Client: My target is a DUF427 domain-containing protein, possibly just one domain of it. Where does my 69-residue minibinder sit?

Target sequence: MSSSMTKQKLNPRNFPRPPSCEKTPRHLEVKWPNGDTIAETKEAYWVLETFHPPTYYLPPSSLKLPLSKNSHGSFCEWKGRASYYDIKDPDGQEVRSRIWSYDNPTGGFKDIKDYLSFYAGPWDCYVDGEKVEAQPGDFYGGWMTNDIEREHVKGAPGTRHCQATSATSPCPFPTTQTA

Starting binder: QFEELKKLFEKFVKEMAKKLGVDPSSLNERFDLAVKHLDEFKEFVEENGGQDSSDVMDFLNYIYSKENQ

The predicted pose of the binder on its target:
């Protein structure tokens, strides 16, 4: 099962809404650029949501370093309110708000209560040994890997010309029509 | 138009706060920040399609995170 899944291209256009939340057998690592491990696990969940690359939720037990909860928050219409955390880098400097969790998730997301999810940097993230790239413009915190079709992935303003439309729904804006 | 888009944001904030069971004031800061960045929101919608309420929430979270990182 898992090896077939990792070899097939995944198309975020076909991901479900509401998002799915399932255990993944994928091996996840989050490391400082100097090679020190922040977190490592094969016991994560992944959340698949239309137009986003997967977001991975790692069990708290996989964390090797202490975190400090801060006052930053975000809202997901499906999972509820997210809490954010700071962590010290190897030089003792604070990295702020690049890790989040759902302390009290709503809907079908109770399995990821207190699980940790990471933006793709400033650390190095790996899925089954493959270096992760950030979602365009560091938007949303999804982890881009080569098995993810890029065409339908949302990005920060200014990172894409037109991708909300499929090949059957062309972009209505002039910058794409002249090219 | 700016005023029409502002009204849509206000309506969205009220509806989403009710859905999430949170005080609307917890979302108003994000709304005010999004209004300050309406050109970026317009660009986001043009690039990503703006097909449902998830686009609005995604942008609100993005702009708030950008300002607090």
């Amino acid at each position: 099962m898992s090896s077939s899944m990792t070899k097939q291209k995944l198309n975020p256009r076909n991901f479900p809404r509401p998002p799915s939340c399932e255990k993944t057998p994928r091996h996840l690592e989050v490391k400082w650029p100097n090679g020190d491990t922040i977190a490592e696990t094969k016991e994560a969940y992944w959340v698949l949501e239309t137009f986003h690359p997967p977001t991975y939720y790692l069990p708290p037990s996989s964390l090797k370093l202490p975190l400090s909860k801060n006052s930053h928050g975000s809202f997901c219409e499906w999972k509820g309110r997210a809490s954010y955390y700071d962590i010290k880098d190897p030089d003792g400097q604070e990295v702020r708000s690049r890790i989040w969790s759902y302390d009290n998730p709503t809907g079908g997301f109770k399995d990821i209560k207190d699980y940790l999810s990471f933006y793709a940097g400033p650390w190095d993230c790996y899925v089954d040994g493959e270096k992760v790239e950030a979602q365009p413009g560091d938007f949303y915190g999804g982890w881009m890997t080569n098995d993810i079709e890029r065409e339908h992935v949302k990005g920060a303003p200014g990172t894409r010309h037109c991708q909300a439309t499929s090949a059957t729904s062309p972009c209505p804006f002039p910058t794409t029509q002249t090219a | 138009q700016f005023e029409e888009l502002k009204k849509l944001f206000e309506k969205f904030v009220k509806e989403m706060a009710k859905k999430l069971g949170v005080d609307p004031s917890s979302l108003n800061e994000r709304f005010d920040l999004a209004v300050k960045h309406l050109d970026e929101f317009k660009e986001f919608v043009e690039e990503n399609g703006g097909q449902d309420s998830s686009d609005v929430m995604d942008f609100l979270n993005y702009i708030y995170s950008k300002e607090n990182q």

Consultant: Its three helices cover a strand and loop around target Phe75 and Glu77, plus loops bearing Phe139, Tyr140 and Lys154. All structures and binding outcomes here come from computed models of the complex, not from measurement. Each candidate is built on and compared with the best design so far, the template.

Client: Take Q51E/M57L/F59I. Binder loop residue Gln51 has no lasting contact; in helix 3, Met57 rests on target Phe75 and Phe59 grazes Pro157.

Consultant: Computed binding goes down, so the starting design remains the template. No reliable pose emerges. A branched leucine may fit target Phe75 less well than flexible methionine, but the three effects cannot be separated.

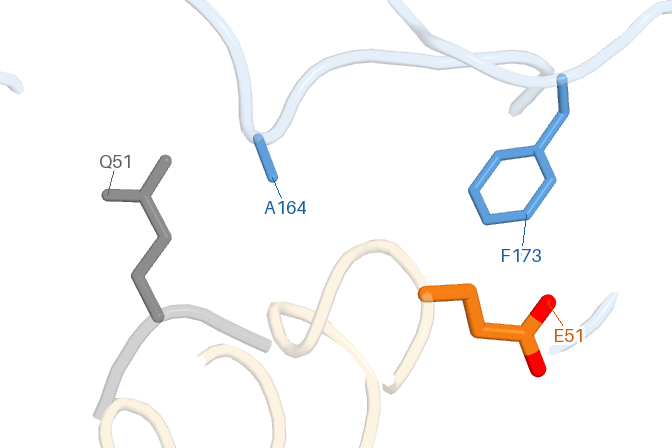
Q51E near target Ala164 and Phe173, overlaid on the earlier pose, with the old side chain gray, the new one orange and target residues blue. Only one of the repeated predictions is pictured each time, with dashes for its possible hydrogen bonds; the text goes by what most predictions agree on, which may be fewer bonds.

Client: What about K19P/L20E/F59Y? In binder helix 1, Lys19 forms a salt bridge with target Glu77, and Leu20 touches Phe75 and Glu77. Binder Phe59 skims target Pro157.

Consultant: The modelled interaction gets much weaker, and nothing is kept. The binder's placement is uncertain. Proline could disrupt the helix while removing the salt bridge, and glutamate may be repelled by target Glu77.

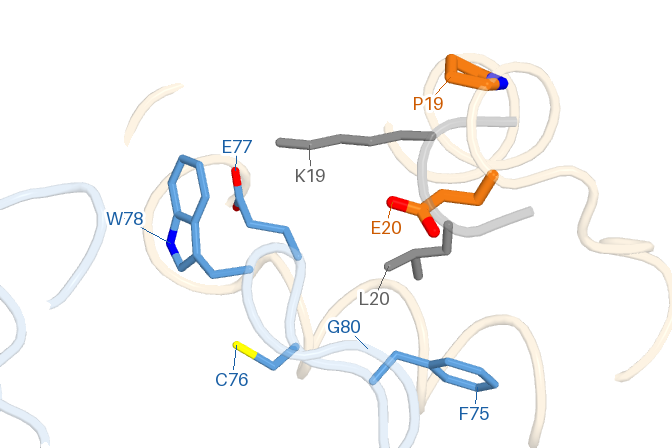
L20E and K19P, overlaid on the earlier pose, near target Phe75, Glu77 and Trp78.

Client: And L27V/D58L? Binder Leu27, in helix 2, lies against target Phe75. Binder Asp58, in helix 3, pairs with target Lys154, hydrogen-bonds to His52 and touches Phe139 and Tyr140.

Consultant: Computed binding drops sharply, leaving the template unchanged. There is no dependable pose, but leucine cannot replace aspartate's polar bonds, and the shorter valine might not reach target Phe75.

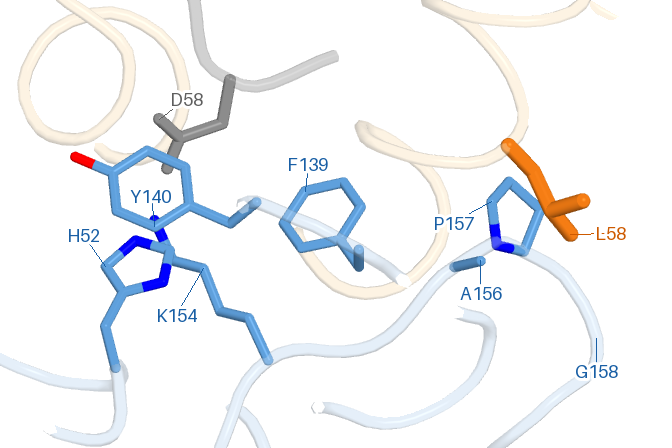
D58L, overlaid on the earlier pose, among target His52, Phe139, Tyr140 and Lys154.

Client: How does F44Q/Q69K fare? Binder Phe44, in helix 2, contacts target Phe139 and Pro157, while the terminal Gln69 hydrogen-bonds to the backbone of target Ser97.

Consultant: This candidate is set aside, with a far weaker modelled interaction and no trustworthy placement. Trading an aromatic ring for a polar amide plausibly costs hydrophobic packing, though the terminal substitution may contribute.

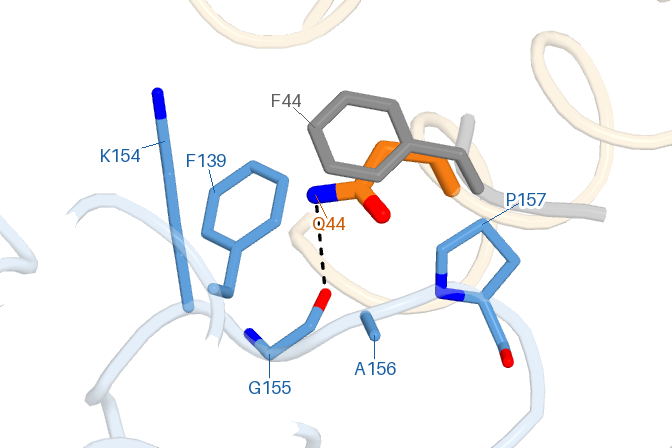
F44Q beside target Phe139, Lys154 and Pro157.

Client: Consider Q51Y/Y62K. Binder Gln51 lacks a steady partner, and Tyr62, in helix 3, lies against target Phe139, Ala156 and Pro157.

Consultant: Computed binding goes up, and this becomes the template. In a shifted pose, binder Tyr51 meets target Phe173, while Lys62 retains only Phe139. Binder Ser53 gains a hydrogen bond to target Arg17, and binder Lys19 trades its salt bridge with target Glu77 for a bond to that residue's backbone. The new aromatic contact may explain the gain, but neither substitution is tested alone.

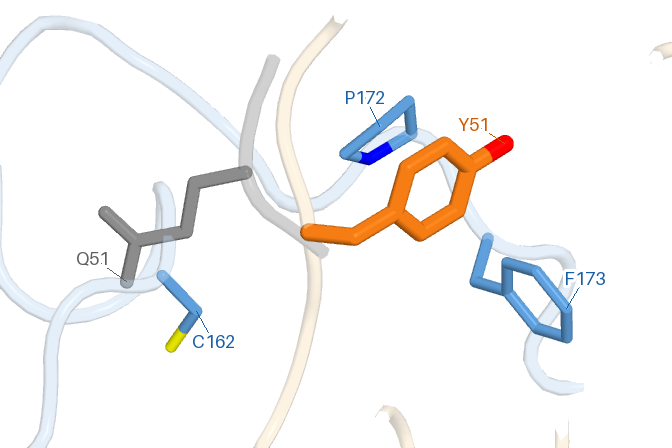
Q51Y near target Cys162, Pro172 and Phe173, with the earlier binder overlaid on the candidate's pose.

Client: What does S26E/R30Y do? Both binder residues sit in helix 2 against target Phe75. Arg30 also hydrogen-bonds to the target's Gly73 backbone and lies near its like-charged Arg81.

Consultant: The modelled interaction weakens greatly, so the template stands. No clear pose is found. Reducing positive charge near target Arg81 looks chemically reasonable, and the contacts do not explain the loss.

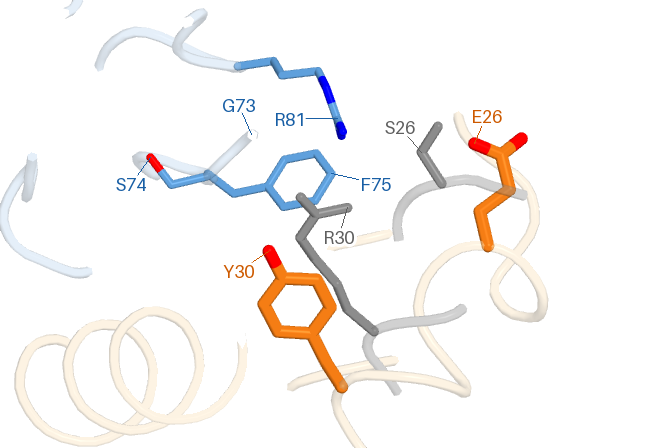
R30Y and S26E beside target Gly73, Phe75 and Arg81.

Client: And N28K/R30Y/S53T? Binder Asn28, in helix 2, has no regular contact, and Arg30 meets target Gly73 and Phe75. Binder Ser53, in helix 3, hydrogen-bonds to target Arg17 and Glu77.

Consultant: Computed binding falls a long way, and the candidate is dropped. With the complex poorly defined, the cause cannot be assigned to any one substitution.

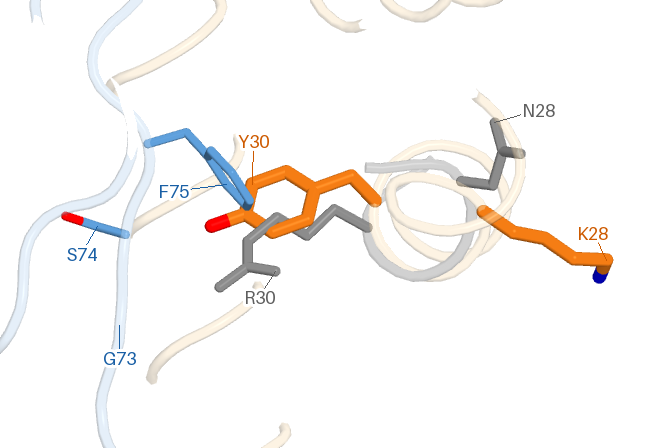
R30Y and N28K, overlaid on the earlier pose, with target Gly73, Ser74 and Phe75.

Client: How about S26E/S53T/V56I? Binder Ser26 touches target Phe75, Ser53 bonds to target Arg17 and Glu77, and Val56, in helix 3, has no stable contact.

Consultant: The modelled interaction gets stronger, and all three carry forward. Binder Glu26 keeps the contact with target Phe75 and adds a salt bridge to Arg81. Binder Thr53 preserves both hydrogen bonds, while Ile56 still has no steady partner. The charge pair is a plausible contributor, although S26E and S53T each appear in an earlier losing candidate, so their context seems to matter.

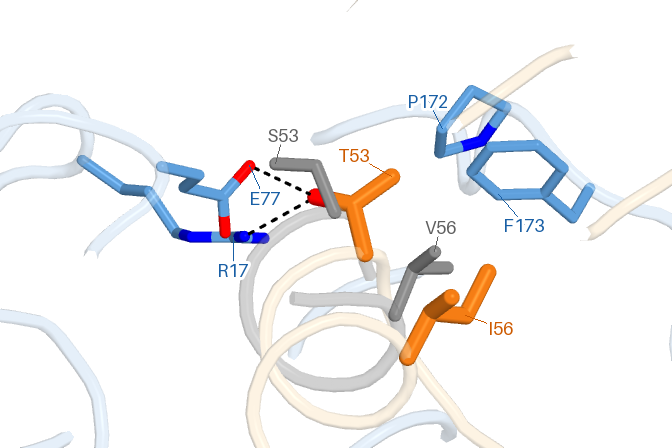
S53T and V56I with target Arg17, Glu77, Pro172 and Phe173.

Client: What happens with L8F/E26H/E46R? Binder Leu8, in helix 1, has no firm target contact. In helix 2, Glu26 engages target Phe75 and Arg81, and Glu46 brushes Gln177 and Thr178.

Consultant: Computed binding goes down steeply, so the template stays. The pose is unresolved. Histidine lacks the negative charge that pairs with target Arg81, which may account for part of the loss.

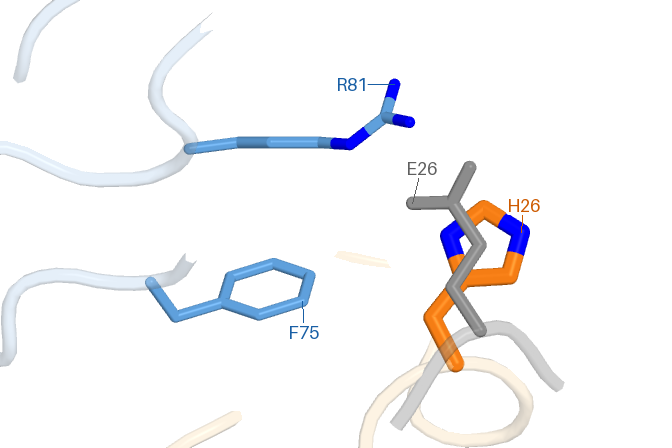
E26H beside target Phe75 and Arg81.

Client: And R30Y/K42D/L60M? Binder Arg30 still meets target Gly73 and Phe75, close to Arg81. Neither Lys42 in helix 2 nor Leu60 in helix 3 consistently touches the target.

Consultant: Computed binding rises, making this the template. Binder Tyr30 keeps the bond to the target's Gly73 backbone and lies against Ser74 and Phe75. Binder Asp42 just reaches target Thr176, and Met60 finds no steady partner. Elsewhere, binder Phe44 gains contact with target Phe139, and binder Glu47 bonds to target Ala156, backbone to backbone. Tyrosine may relieve repulsion from target Arg81, but R30Y also occurs in two much weaker predictions, so any benefit appears to depend on the surrounding sequence.

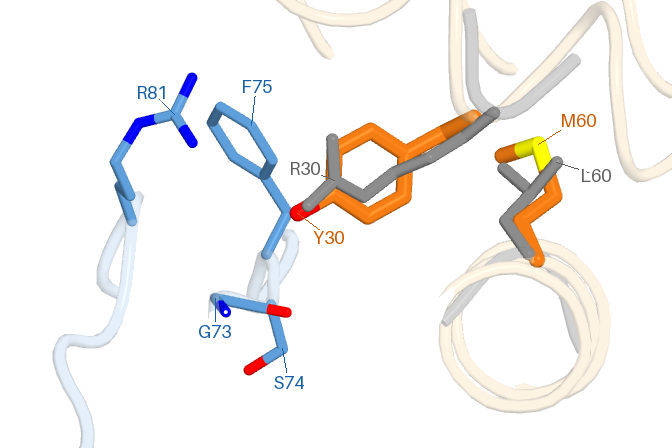
R30Y and L60M with target Gly73, Ser74, Phe75 and Arg81.

Client: Take L20W/F44K/G49A. Binder Leu20 contacts target Glu77 and Gly80, and Phe44 contacts Phe139. Gly49, in a binder loop, skims the target from Ala156 to His161.

Consultant: A much weaker modelled interaction rules this candidate out. Without a credible pose, I can only suggest that tryptophan is too bulky, lysine sacrifices aromatic packing, or alanine strains the loop.

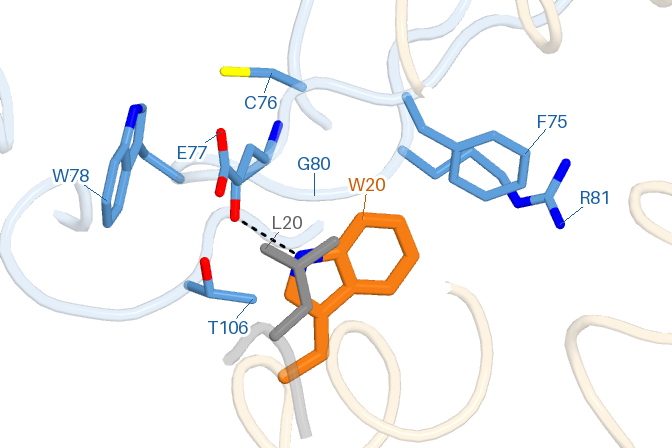
L20W near target Phe75, Glu77, Gly80 and Arg81.

Client: What of L27N/N48M/D55S? Binder Leu27 touches target Phe75. Asn48, in helix 2, hydrogen-bonds to target Tyr140, touches Lys154 and makes backbone bonds with Thr159 and His161. Asp55, in helix 3, pairs with target Lys154.

Consultant: Computed binding falls heavily, and none is retained. The binder has no settled position. The combination probably gives up a hydrophobic contact, a side-chain hydrogen bond and a salt bridge at once.

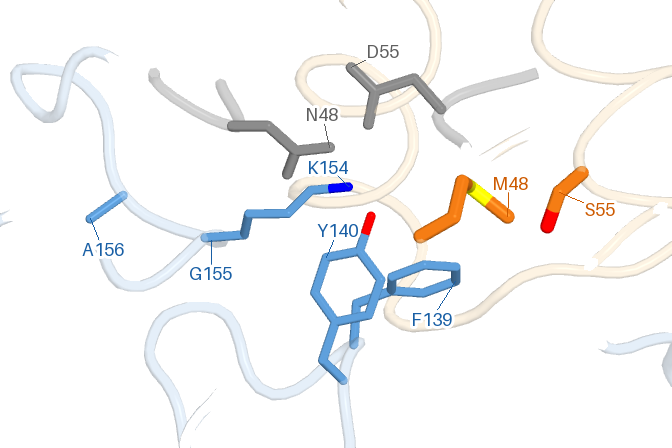
N48M and D55S, overlaid on the earlier pose, near target Phe139, Tyr140 and Lys154.

Client: E26S/D42K/K62Y restores three starting residues. Binder Glu26 currently pairs with target Arg81, Asp42 grazes Thr176, and Lys62 rests on Phe139. What follows?

Consultant: The modelled interaction becomes far weaker, so the template holds. Binder Ser26 only brushes target Phe75, Lys42 has no steady contact, and Tyr62 touches target Phe139 and Pro157. The pose moves, separating binder Phe41 and Phe44 from target Phe173 and Phe139, respectively. Those losses and the missing salt bridge likely outweigh new hydrogen bonds to target Glu77.

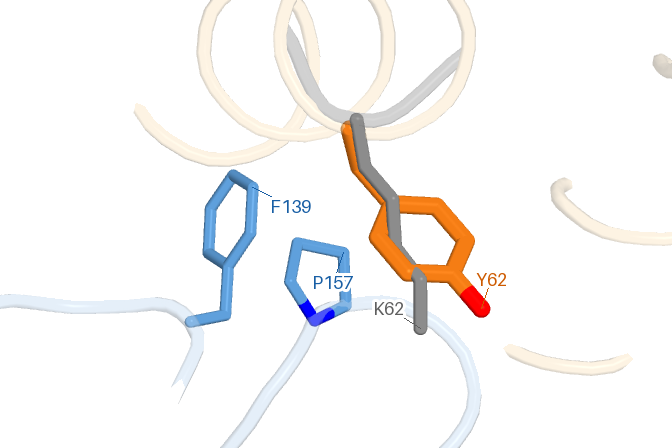
K62Y beside target Phe139 and Pro157.

Client: And V13I/F41Y? Binder Val13, in helix 1, has no persistent contact, while Phe41, in helix 2, sits against target Phe173.

Consultant: Computed binding goes down, and the pair is discarded. Neither new residue holds a target contact. The added hydroxyl may suit the nonpolar contact with target Phe173 poorly, though an indirect effect of V13I remains possible.

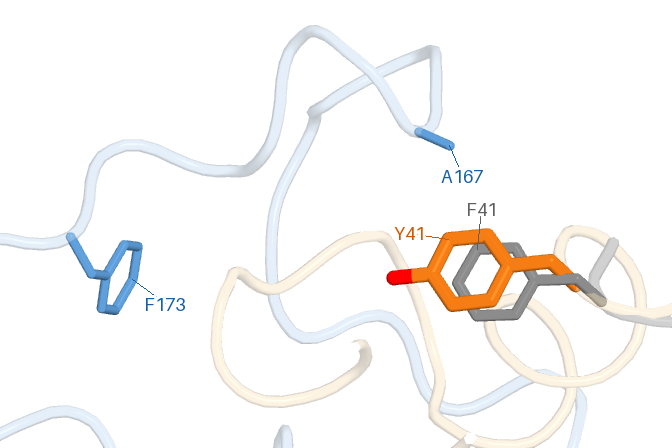
F41Y with target Ala167 and Phe173.

Client: How does Y30G/S54I do? Binder Tyr30 engages target Gly73, Ser74 and Phe75, and Ser54, in helix 3, hydrogen-bonds to target Lys154.

Consultant: It makes the modelled interaction much weaker and is not kept. No convincing pose results. Glycine removes the ring and may loosen the helix, while isoleucine has no hydroxyl to offer target Lys154.

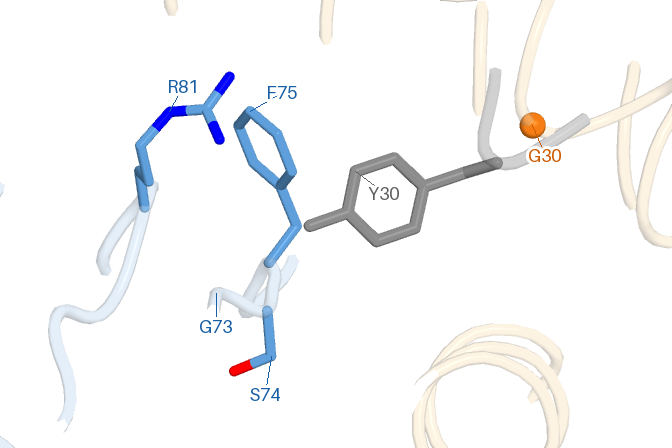
Y30G, overlaid on the earlier pose, near target Gly73, Ser74 and Phe75.

Client: What about Y30F/T53H? Binder Tyr30 bonds to the target's Gly73 backbone and lies on Ser74 and Phe75. Binder Thr53 now touches target Pro172.

Consultant: Computed binding drops markedly, and the template is unchanged. Binder Phe30 touches the same three residues without the hydrogen bond, and His53 hardly reaches target Glu77. The pose shifts, and binder Phe41 and Phe44 lose their aromatic partners. Either the missing hydroxyl or the bulkier histidine could be responsible.

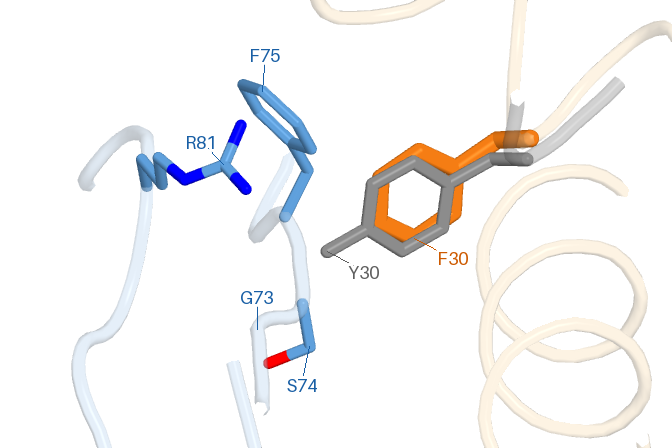
Y30F beside target Gly73, Ser74, Phe75 and Arg81.

Client: And E26D/N48Y? Binder Glu26 pairs with target Arg81, and binder Asn48 contacts target Tyr140, Lys154, Thr159 and His161.

Consultant: Computed binding is essentially level, so the template stays. Binder Asp26 touches target Phe75 without the salt bridge, perhaps because it is shorter. Binder Tyr48 lies against target Phe139 and Gly155, with a backbone bond to the latter. The new contacts may offset the lost ones.

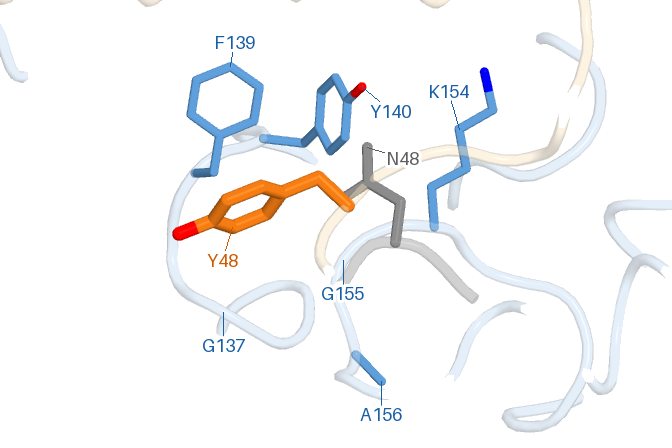
N48Y among target Phe139, Tyr140, Lys154 and Gly155.

Client: Which design comes out best overall?

Consultant: The template carrying S26E/R30Y/K42D/Q51Y/S53T/V56I/L60M/Y62K. Its modelled interaction is far stronger than the starting design's, and its interface is predicted with confidence.

Final binder: QFEELKKLFEKFVKEMAKKLGVDPSELNEYFDLAVKHLDEFDEFVEENGGYDTSDIMDFMNKIYSKENQ

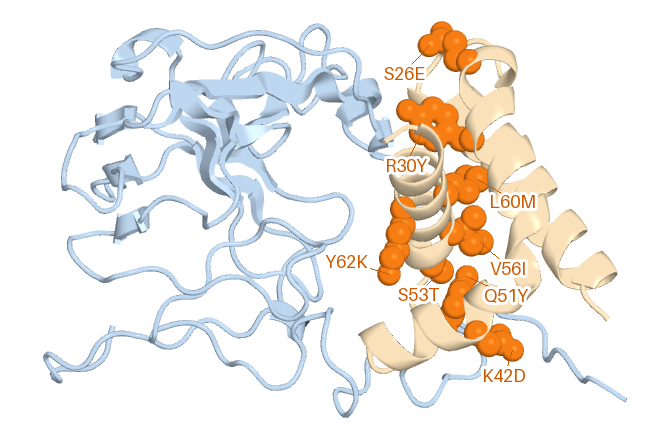
The whole final complex, with the target pale blue, the binder pale orange and side chains that differ from the start as orange spheres.

Client: So what does this target want from a binder?

Consultant: The predictions favor covering target Phe75 with hydrophobic and aromatic side chains, here binder Leu27, Met57 and Tyr30, the last also bonding to the target's Gly73 backbone. Beside them, a glutamate at binder position 26 reaches target Arg81.

Around target Lys154, they favor acidic and small polar residues: binder Asp52, Asp55, Asp58 and Ser54. Aromatic rings suit the nearby loops, with binder Phe44 on target Phe139, and binder Phe41 and Tyr51 on target Phe173. Binder position 48 appears more adaptable, accepting asparagine or, alongside E26D, tyrosine.

They disfavor combinations that strip the partners of target Lys154, make binder positions 41 or 44 more polar, or put proline or glycine into the contacting helices. Because every candidate changes several residues, these preferences are inferences, and a substitution is best judged in the sequence that will carry it.